The target is a bacterial CheW-like domain-containing protein.

Target sequence: MTSPVWPYVVFRVEGQRYALHLLQVERVISMVAISTLPKTPPVVAGVINYRGSIVPVLDLRPRFGLRHREFGLTDHLLLVRTTRRMLALPVDEVLGVNEISVDNLLTPSAILPGVGYVTGIVALADGLLFIHDLEALLSMDEERRLAEAMDDTDVHE

Starting minibinder sequence: MTKKEKVALIFAGLDLMDNFPEFEDEEELEEFIEELVEEAKKEGVDPELVRKFLEELGEYLEEVYEENGGYASFQDFSKFYNKFEKREQ

Predicted complex (target, then binder):
């Protein structure tokens, strides 16, 4: 019996490759202007208007141990869905869709748990590919704060 | 390296990197490394392989922190891991 394979969207931030399940990714678009949203947690860089909906933008760099960097016109936005909301993730580039076999996926154990927001790693010949838990990008408190800030701005004209 | 060995090195290494700024001295670092080595041993991984990796990682992180102004990234870890893995082949 062969191991299942799953499609992942592979992207790069500051030279390191990351991946998300394809089913969590709605679309990739070019960077657009990000509007500020008051009272959001620091991880939220602002919001965009995507097809009439207000979508929060998360700055992944601090989560990945990276210094803050201004987003540029050559960046891309990865539009993703969590169980709670759609989010936009600025990334340096999207590399494509790769199928990953569960046999090649390295996962933490109860004894060696690693870090909580990385659900798995693939050791490729040219480096590591980090698989992130999209649902863990915001803490429960951050999610609550974002929801409150979104409600304050959810005004129909 | 086997899958078990890769798991042990990668996830013990990430744990070490996550805690690295919290160590007050070399003794705390060495104690943390030995705890991770014992955990990997329970998973059936050669403790000497894990110790070698983690000690070298600690030296590497010290250099990275000094060069980068107090931060290490997943890219830094991935570069270290890839270099170590190729050497051990």
């Amino acid at each position: 019996m062969t191991s299942p394979v799953w499609p992942y969207v592979v992207f790069r931030v500051e030279g390191q490759r990351y991946a998300l399940h394809l089913l969590q990714v709605e679309r990739v678009i070019s960077m657009v202007a990000i509007s500020t949203l008051p009272k959001t947690p620091p991880v939220v860089a602002g919001v965009i208007n995507y097809r009439g909906s207000i979508v929060p933008v998360l700055d992944l760099r601090p989560r990945f141990g990276l210094r803050h960097r201004e987003f540029g016109l050559t960046d891309h936005l990865l539009l993703v869905r969590t169980t709670r909301r759609m989010l936009a993730l600025p990334v340096d580039e999207v590399l494509g869709v790769n199928e990953i076999s569960v046999d090649n996926l390295l996962t933490p154990s109860a004894i060696l748990p690693g870090v909580g927001y990385v659900t798995g790693i693939v050791a490729l010949a040219d480096g590591l590919l980090f698989i992130h838990d999209l649902e863990a990008l915001l803490s429960m408190d951050e999610e609550r704060r974002l929801a409150e800030a979104m409600d304050d701005t959810d005004v129909h004209e | 390296m086997t899958k078990k060995e890769k798991v042990a090195l990668i996830f013990a290494g990430l744990d070490l990197m996550d805690n690295f700024p919290e160590f007050e001295d070399e003794e705390e670092l060495e104690e943390f490394i030995e705890e991770l080595v014992e955990e990997a041993k329970k998973e059936g991984v050669d403790p000497e392989l894990v110790r070698k990796f983690l000690e070298e990682l600690g030296e590497y992180l010290e250099e990275v922190y000094e060069e980068n102004g107090g931060y290490a990234s997943f890219q830094d870890f991935s570069k270290f891991y890839n270099k170590f893995e190729k050497r051990e082949q």

All structures and binding outcomes described here are computed predictions, not measurements.

The first step gives the binder phenylalanine in place of Lys6, isoleucine in place of Phe74 and tyrosine in place of Lys86. Against the starting design, this likely loses heavily on binding. Originally, Lys6 in helix 1 lies against target Leu106, while in helix 4 Phe74 sits among target Tyr18, Phe64, Tyr117, Val118 and Phe130, and Lys86 grazes target Ala125. The variant cannot be placed reliably on the target. A short, branched isoleucine may fit that aromatic patch poorly, but the mutations cannot be judged separately.

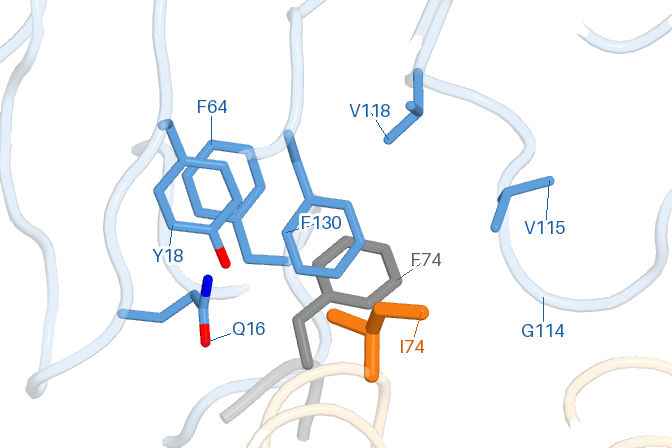
Isoleucine (orange) in place of binder Phe74 (gray), with target residues in blue, including Tyr18, Phe64 and Phe130. The close-ups each come from a single predicted structure, whose polar contacts are dashed; the text follows the consensus of the predictions, so the two can differ.

The variant with leucine in place of Gln75 is predicted to bind better and becomes the current lead. Glutamine at this helix 4 position touches target Gly15, whereas leucine reaches Gln16 as well. A nonpolar side chain of similar size may settle more closely against this stretch of the target.

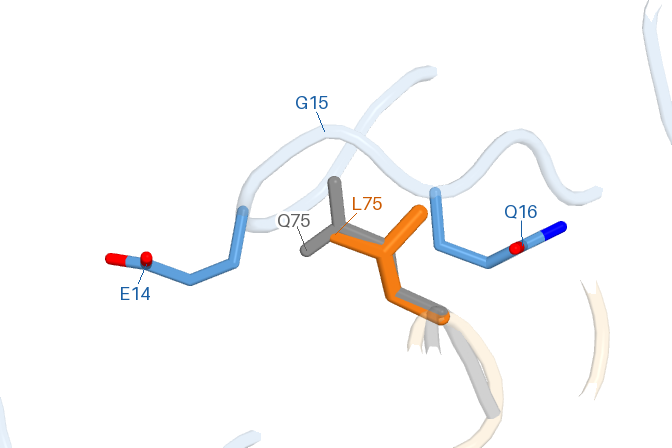
Leucine in place of binder Gln75, beside target Glu14, Gly15 and Gln16.

For isoleucine in place of Phe11, glycine in place of Ala12 and lysine in place of Tyr71, the prediction is severely impaired binding. In the current lead, Phe11 extends from helix 1 to target Leu106, Thr107, Pro108, Gly114 and Ile121. Binder Ala12 only brushes target Leu112, and the loop residue Tyr71 rests on target Arg67. No dependable complex emerges. Losing either ring could matter, as could the tendency of glycine to loosen a helix.

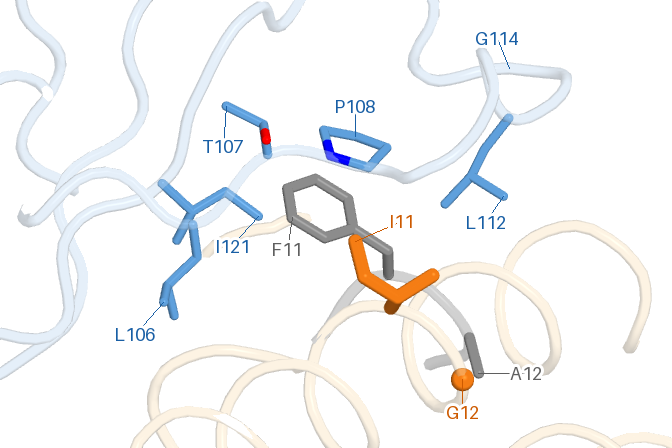
Isoleucine and glycine in place of binder Phe11 and Ala12, near target Leu106, Pro108, Leu112 and Ile121.

Against the current lead, a design with lysine in place of Ala8, leucine in place of Glu39 and serine in place of Leu75 likely binds far less well. Beforehand, Ala8 scarcely meets target Leu112, Glu39 in helix 2 leans on target Ile111, and Leu75 covers target Gly15 and Gln16. Serine may be too small to replace that packing, but the variant's placement is too uncertain to show a cause.

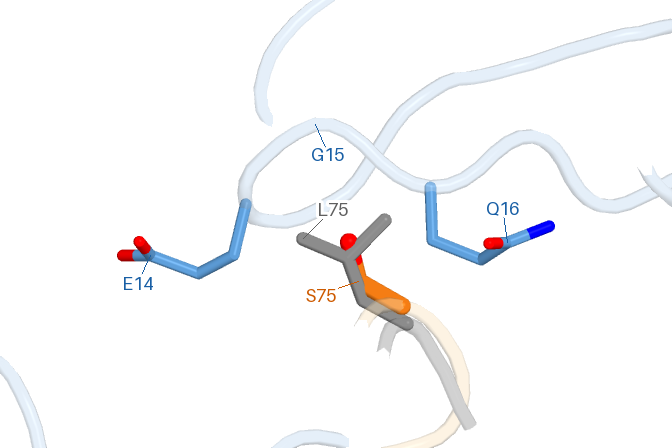
Serine in place of binder Leu75, with target Glu14, Gly15 and Gln16.

The variant with leucine in place of Ile10 and glutamine in place of Phe11 is dropped, its predicted binding being much worse. Both original helix 1 residues touch target Ile121, and no trustworthy arrangement is found for their replacements. Exchanging an aromatic ring for a polar amide is the larger chemical change and the likelier cause, although this step does not isolate it.

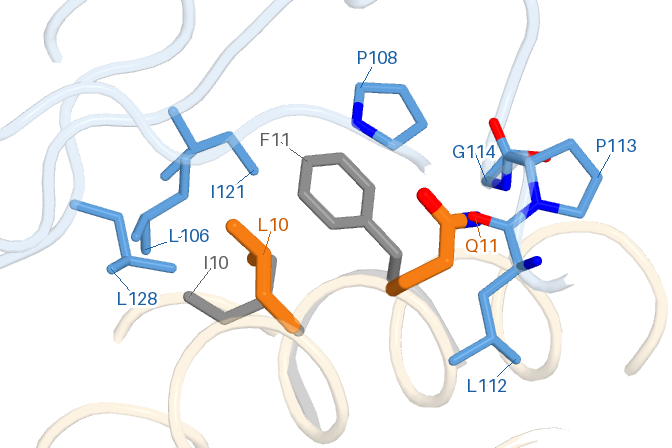
Glutamine and leucine in place of binder Phe11 and Ile10, overlaid on the earlier design's pose near target Leu106, Ile121 and Leu128.

With alanine in place of Lys6 and methionine in place of Phe77, modelling indicates greatly weakened binding. The lysine lies along target Leu106 and the helix 4 phenylalanine against target Leu128, but their replacements hardly reach these partners. Binder Ile10 picks up contact with target Leu128, which apparently cannot make up for the thinner cover over these leucines.

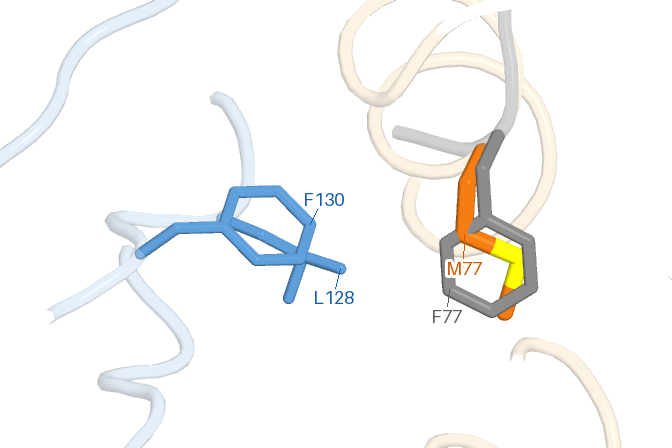
Methionine in place of binder Phe77, beside target Leu128 and Phe130.

Set against the current lead, aspartate in place of Glu39 together with methionine in place of Phe74 likely wins on binding, and both are carried forward. Asp39 keeps target Ile111 and adds Leu112. Met74 retains target Tyr18, Phe64 and Phe130 while giving up Tyr117 and Val118, and binder Leu14 gains target Val115. Flexible, nonpolar methionine plausibly adapts well to the aromatic patch, though either mutation could account for the gain.

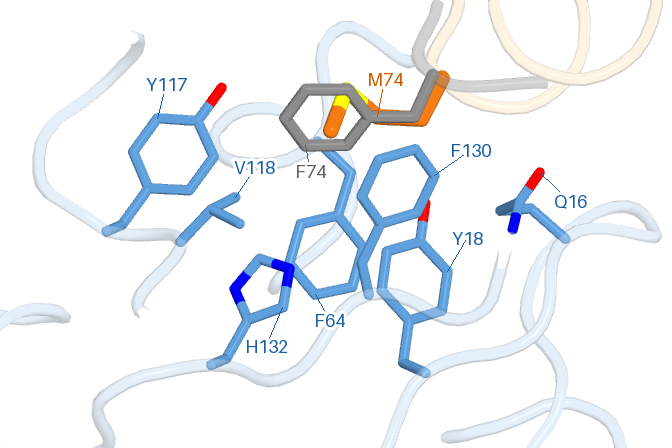
Methionine in place of binder Phe74, among target Tyr18, Phe64, Tyr117, Val118 and Phe130.

The variant with tyrosine in place of Phe11 and histidine in place of Met74 is set aside, as it is expected to bind worse. Tyr11 preserves most of the ring's packing and hydrogen bonds to the backbone of target Leu106 and Ile121. His74, however, leaves the aromatic patch and merely skims target Glu14, while binder Leu75 loses target Gly15 and Gln16. These helix 4 losses may outweigh the gains, which also include a backbone hydrogen bond between binder Ala72 and target Gly65.

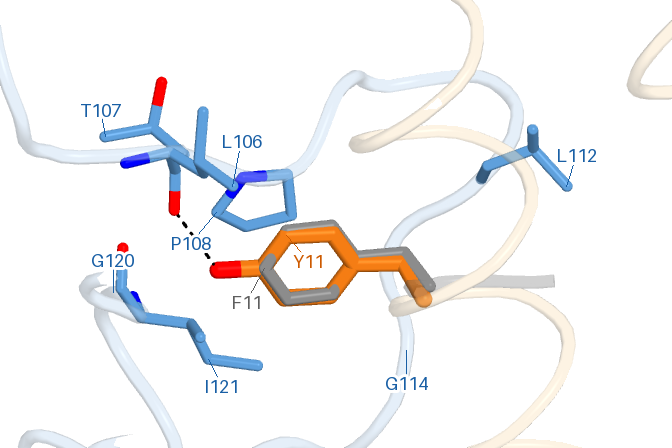
Tyrosine in place of binder Phe11, with target Leu106, Pro108, Gly114 and Ile121.

The computed result for tyrosine in place of Leu75 is impaired binding. Tyrosine meets target Gly15 and Gln16 just as leucine does, so the contacts do not explain the difference. The larger ring finds no additional partner, and leucine stays.

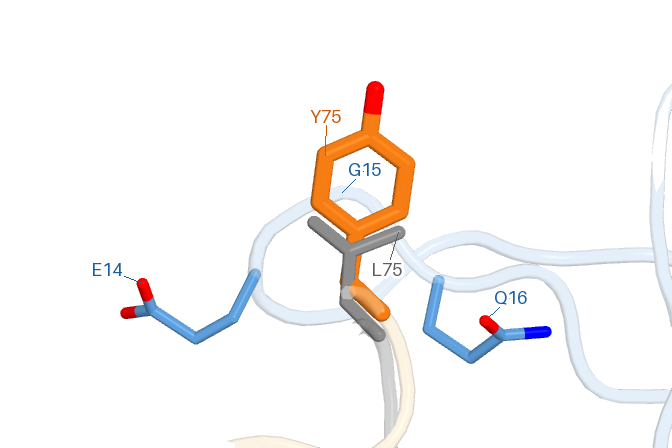
Tyrosine in place of binder Leu75, next to target Glu14, Gly15 and Gln16.

The next step puts glutamine in place of Phe11, aspartate in place of Leu75 and aspartate in place of Asn82, and likely loses to the current lead by a wide margin. Gln11 hydrogen bonds to target Ser109 but keeps only Leu112 among the ring's partners. Asp75 makes only glancing contact with target Gly15 and Asp126, and binder position 82 remains peripheral. The binder also shifts, separating its Leu14 and Asp18 from target Val115 and its Asp39 from target Ile111. The new hydrogen bond seems a poor exchange for so much packing.

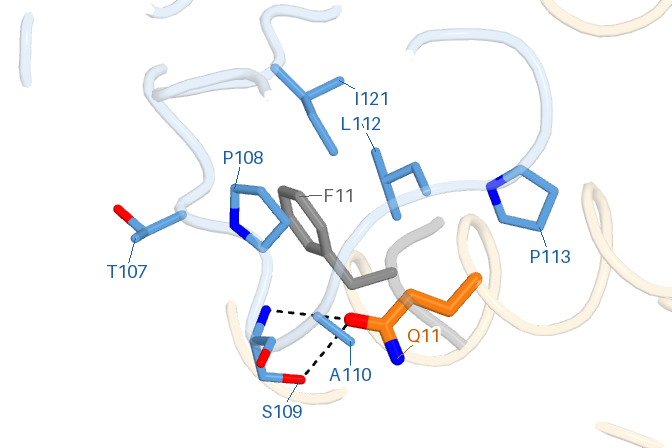
Glutamine in place of binder Phe11, near target Pro108, Ser109 and Leu112.

The variant with leucine in place of Ile10, tyrosine in place of Glu43 and glutamine in place of Leu75 is predicted to bind better and becomes the current lead. Leu10 holds target Ile121 and extends to Leu128. In helix 2, Tyr43 trades the glutamate's hydrogen bond to target Ser109 and contact with Ile111 for packing against Ser109 and Leu112. The restored Gln75 loses target Gln16 but hydrogen bonds to the backbone of Gly15.

Elsewhere, binder Leu14, Lys42 and Phe77 gain target Val118, Ile111 and Phe130, respectively, while binder Asp39 releases target Leu112. Broader nonpolar contact may explain the improvement. Since leucine earlier outperformed glutamine at position 75, the reversion itself need not be helping.

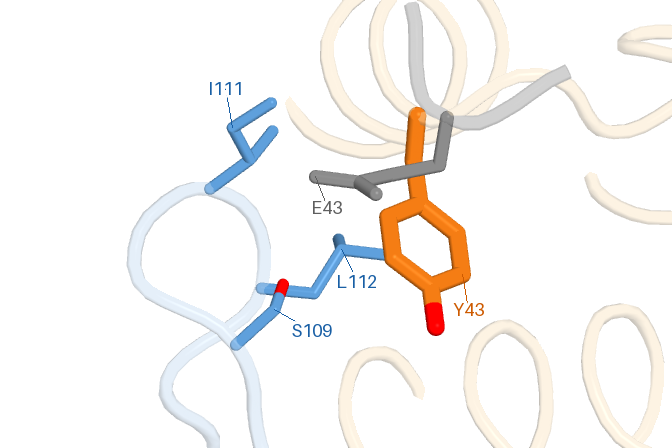
Tyrosine in place of binder Glu43, beside target Ser109, Ile111 and Leu112.

For glutamine in place of Phe11 alone, the prediction is sharply impaired binding, with no credible bound arrangement. In the current lead, the ring spans target Leu106, Thr107, Pro108, Gly114 and Ile121. This step isolates the position, and suggests that this largely nonpolar site needs a broad hydrophobic face that a flexible amide cannot supply.

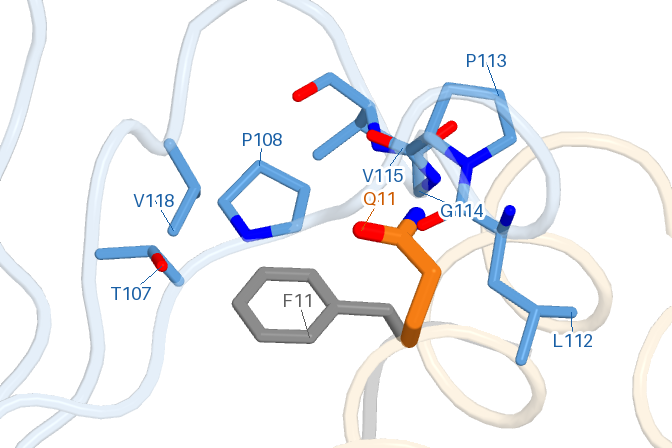
Glutamine in place of binder Phe11, superposed on the earlier design's pose with target Thr107, Pro108, Leu112 and Gly114.

Relative to the current lead, the combination of leucine in place of Phe11, tyrosine in place of Phe77 and methionine in place of Tyr81 likely binds far worse. Before mutation, binder Phe77 and Tyr81 both press on target Leu128, and Phe77 also meets target Phe130. The new contacts cannot be modelled with confidence. Aromatic packing is altered on helices 1 and 4 at once, so the loss may arise on either.

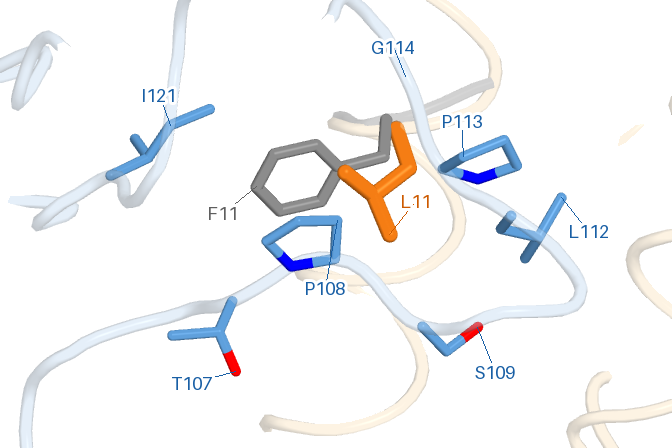
Leucine in place of binder Phe11, laid onto the earlier design's pose near target Pro108, Gly114 and Ile121.

The variant with leucine in place of Phe11 and valine in place of Ala72 is discarded, with much weaker binding expected. Ala72 lies in a binder loop, only just touching target Phe64 and Gly65, and again no reliable complex forms. Valine might disturb that loop, but the recurrence of Leu11 suggests that hydrophobicity alone cannot replace the flat ring.

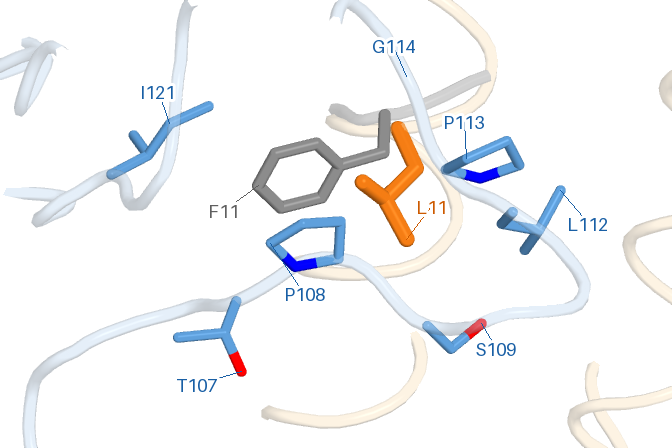
Leucine in place of binder Phe11, shown on the earlier design's pose with target Thr107, Pro108, Leu112 and Ile121.

With alanine in place of Val7, glutamate in place of Asp15 and glutamate in place of Asp39, modelled binding is essentially unaltered, and the current lead stands. Ala7 largely gives up the valine's contact with target Leu106. Also on helix 1, Glu15 keeps target Gly114, adds a hydrogen bond to its backbone and reaches Pro113, while Glu39 touches target Leu112 as well as Ile111. The gains and the loss may cancel, or each may matter little.

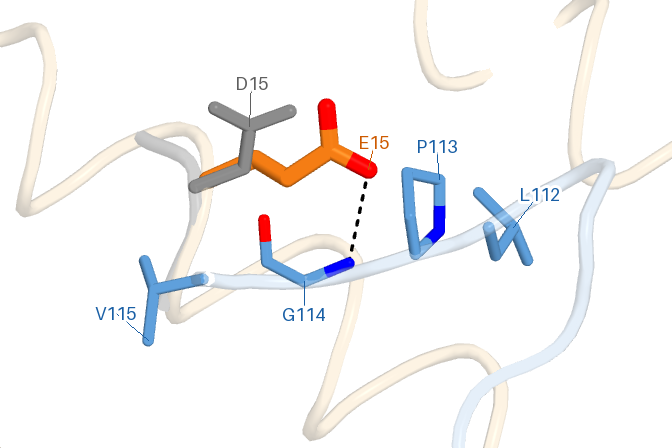
Glutamate in place of binder Asp15, along target Leu112, Pro113, Gly114 and Val115.

Against the current lead, a design with arginine in place of Leu10, tyrosine in place of Phe11 and serine in place of Asn82 likely suffers a large loss in binding. Leu10 had rested against target Ile121 and Leu128, whereas Asn82 only bordered target Asp126, Gly127 and Leu128. The variant has no convincing placement. A charge among nonpolar side chains is a plausible cause, though the hydroxyl of Tyr11 may contribute.

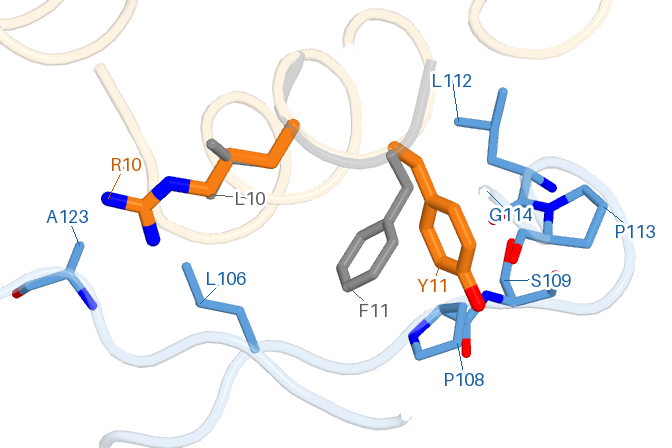
Tyrosine and arginine in place of binder Phe11 and Leu10, overlaid on the earlier design's pose near target Leu106, Pro108 and Ala123.

The variant with glutamate in place of Met74 is predicted to bind worse and is not kept. Methionine in the current lead contacts target Tyr18 and Phe130. Glutamate keeps Phe130 and hydrogen bonds to target His132, but loses Tyr18. Nearby, binder Gln75 loses its hydrogen bond to target Gly15, and binder Phe77 parts from target Leu128. A carboxylate appears ill suited to the aromatic patch even when it finds a polar partner.

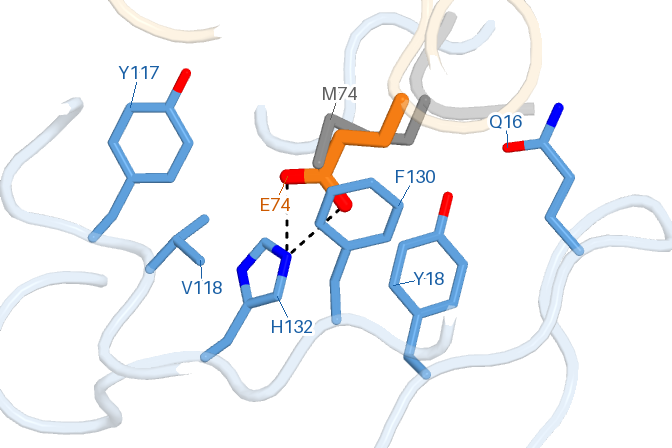
Glutamate in place of binder Met74, with target Tyr18, Phe130 and His132.

The best design overall carries leucine in place of Ile10, aspartate in place of Glu39, tyrosine in place of Glu43 and methionine in place of Phe74. Its interface is modelled with confidence, and it is predicted to bind far better than the starting design.

Final sequence: MTKKEKVALLFAGLDLMDNFPEFEDEEELEEFIEELVEDAKKYGVDPELVRKFLEELGEYLEEVYEENGGYASMQDFSKFYNKFEKREQ

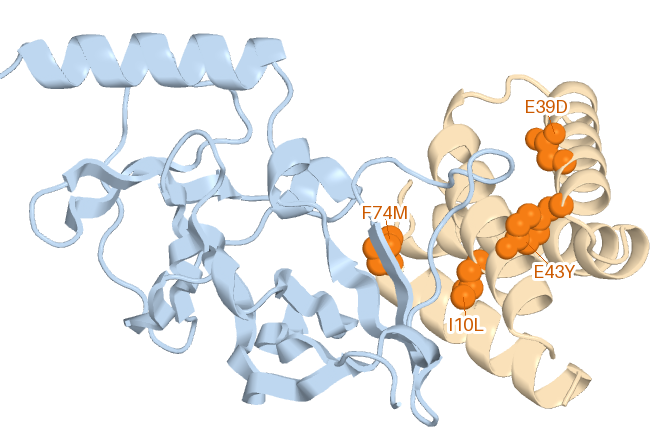
The final complex, with the target in pale blue, the binder in pale orange and side chains that differ from the start as orange spheres.

The predictions favor a binder that covers this target's nonpolar surface with helices 1 and 4. The clearest preference is for phenylalanine at binder position 11, against target Leu106, Pro108, Gly114 and Ile121. Glutamine there is very costly by itself, and every variant carrying leucine, isoleucine or tyrosine there also loses, though always alongside other mutations. Around it, the best design uses nonpolar Leu10 and Leu14 to cover target Val115, Val118, Ile121, Leu128 and Phe130.

On helix 4, the predictions favor methionine or phenylalanine at position 74, facing target Tyr18 and Phe130. They also support keeping aromatic Phe77 and Tyr81 on target Leu128, whose backbone hydrogen bonds to binder Ser78. Binder position 75 accommodates leucine or glutamine, with tyrosine less favorable than leucine. On helix 2, Asp39, Lys42 and Tyr43 cover target Ser109, Ile111 and Leu112, although their separate contributions are untested. The changes to avoid, on this computed evidence, are polar or charged side chains at binder positions 11 and 74, probably a charge at 10, and trimming positions 6 and 77 together. At positions 11 and 74, no variant that gains a hydrogen bond is predicted to bind better.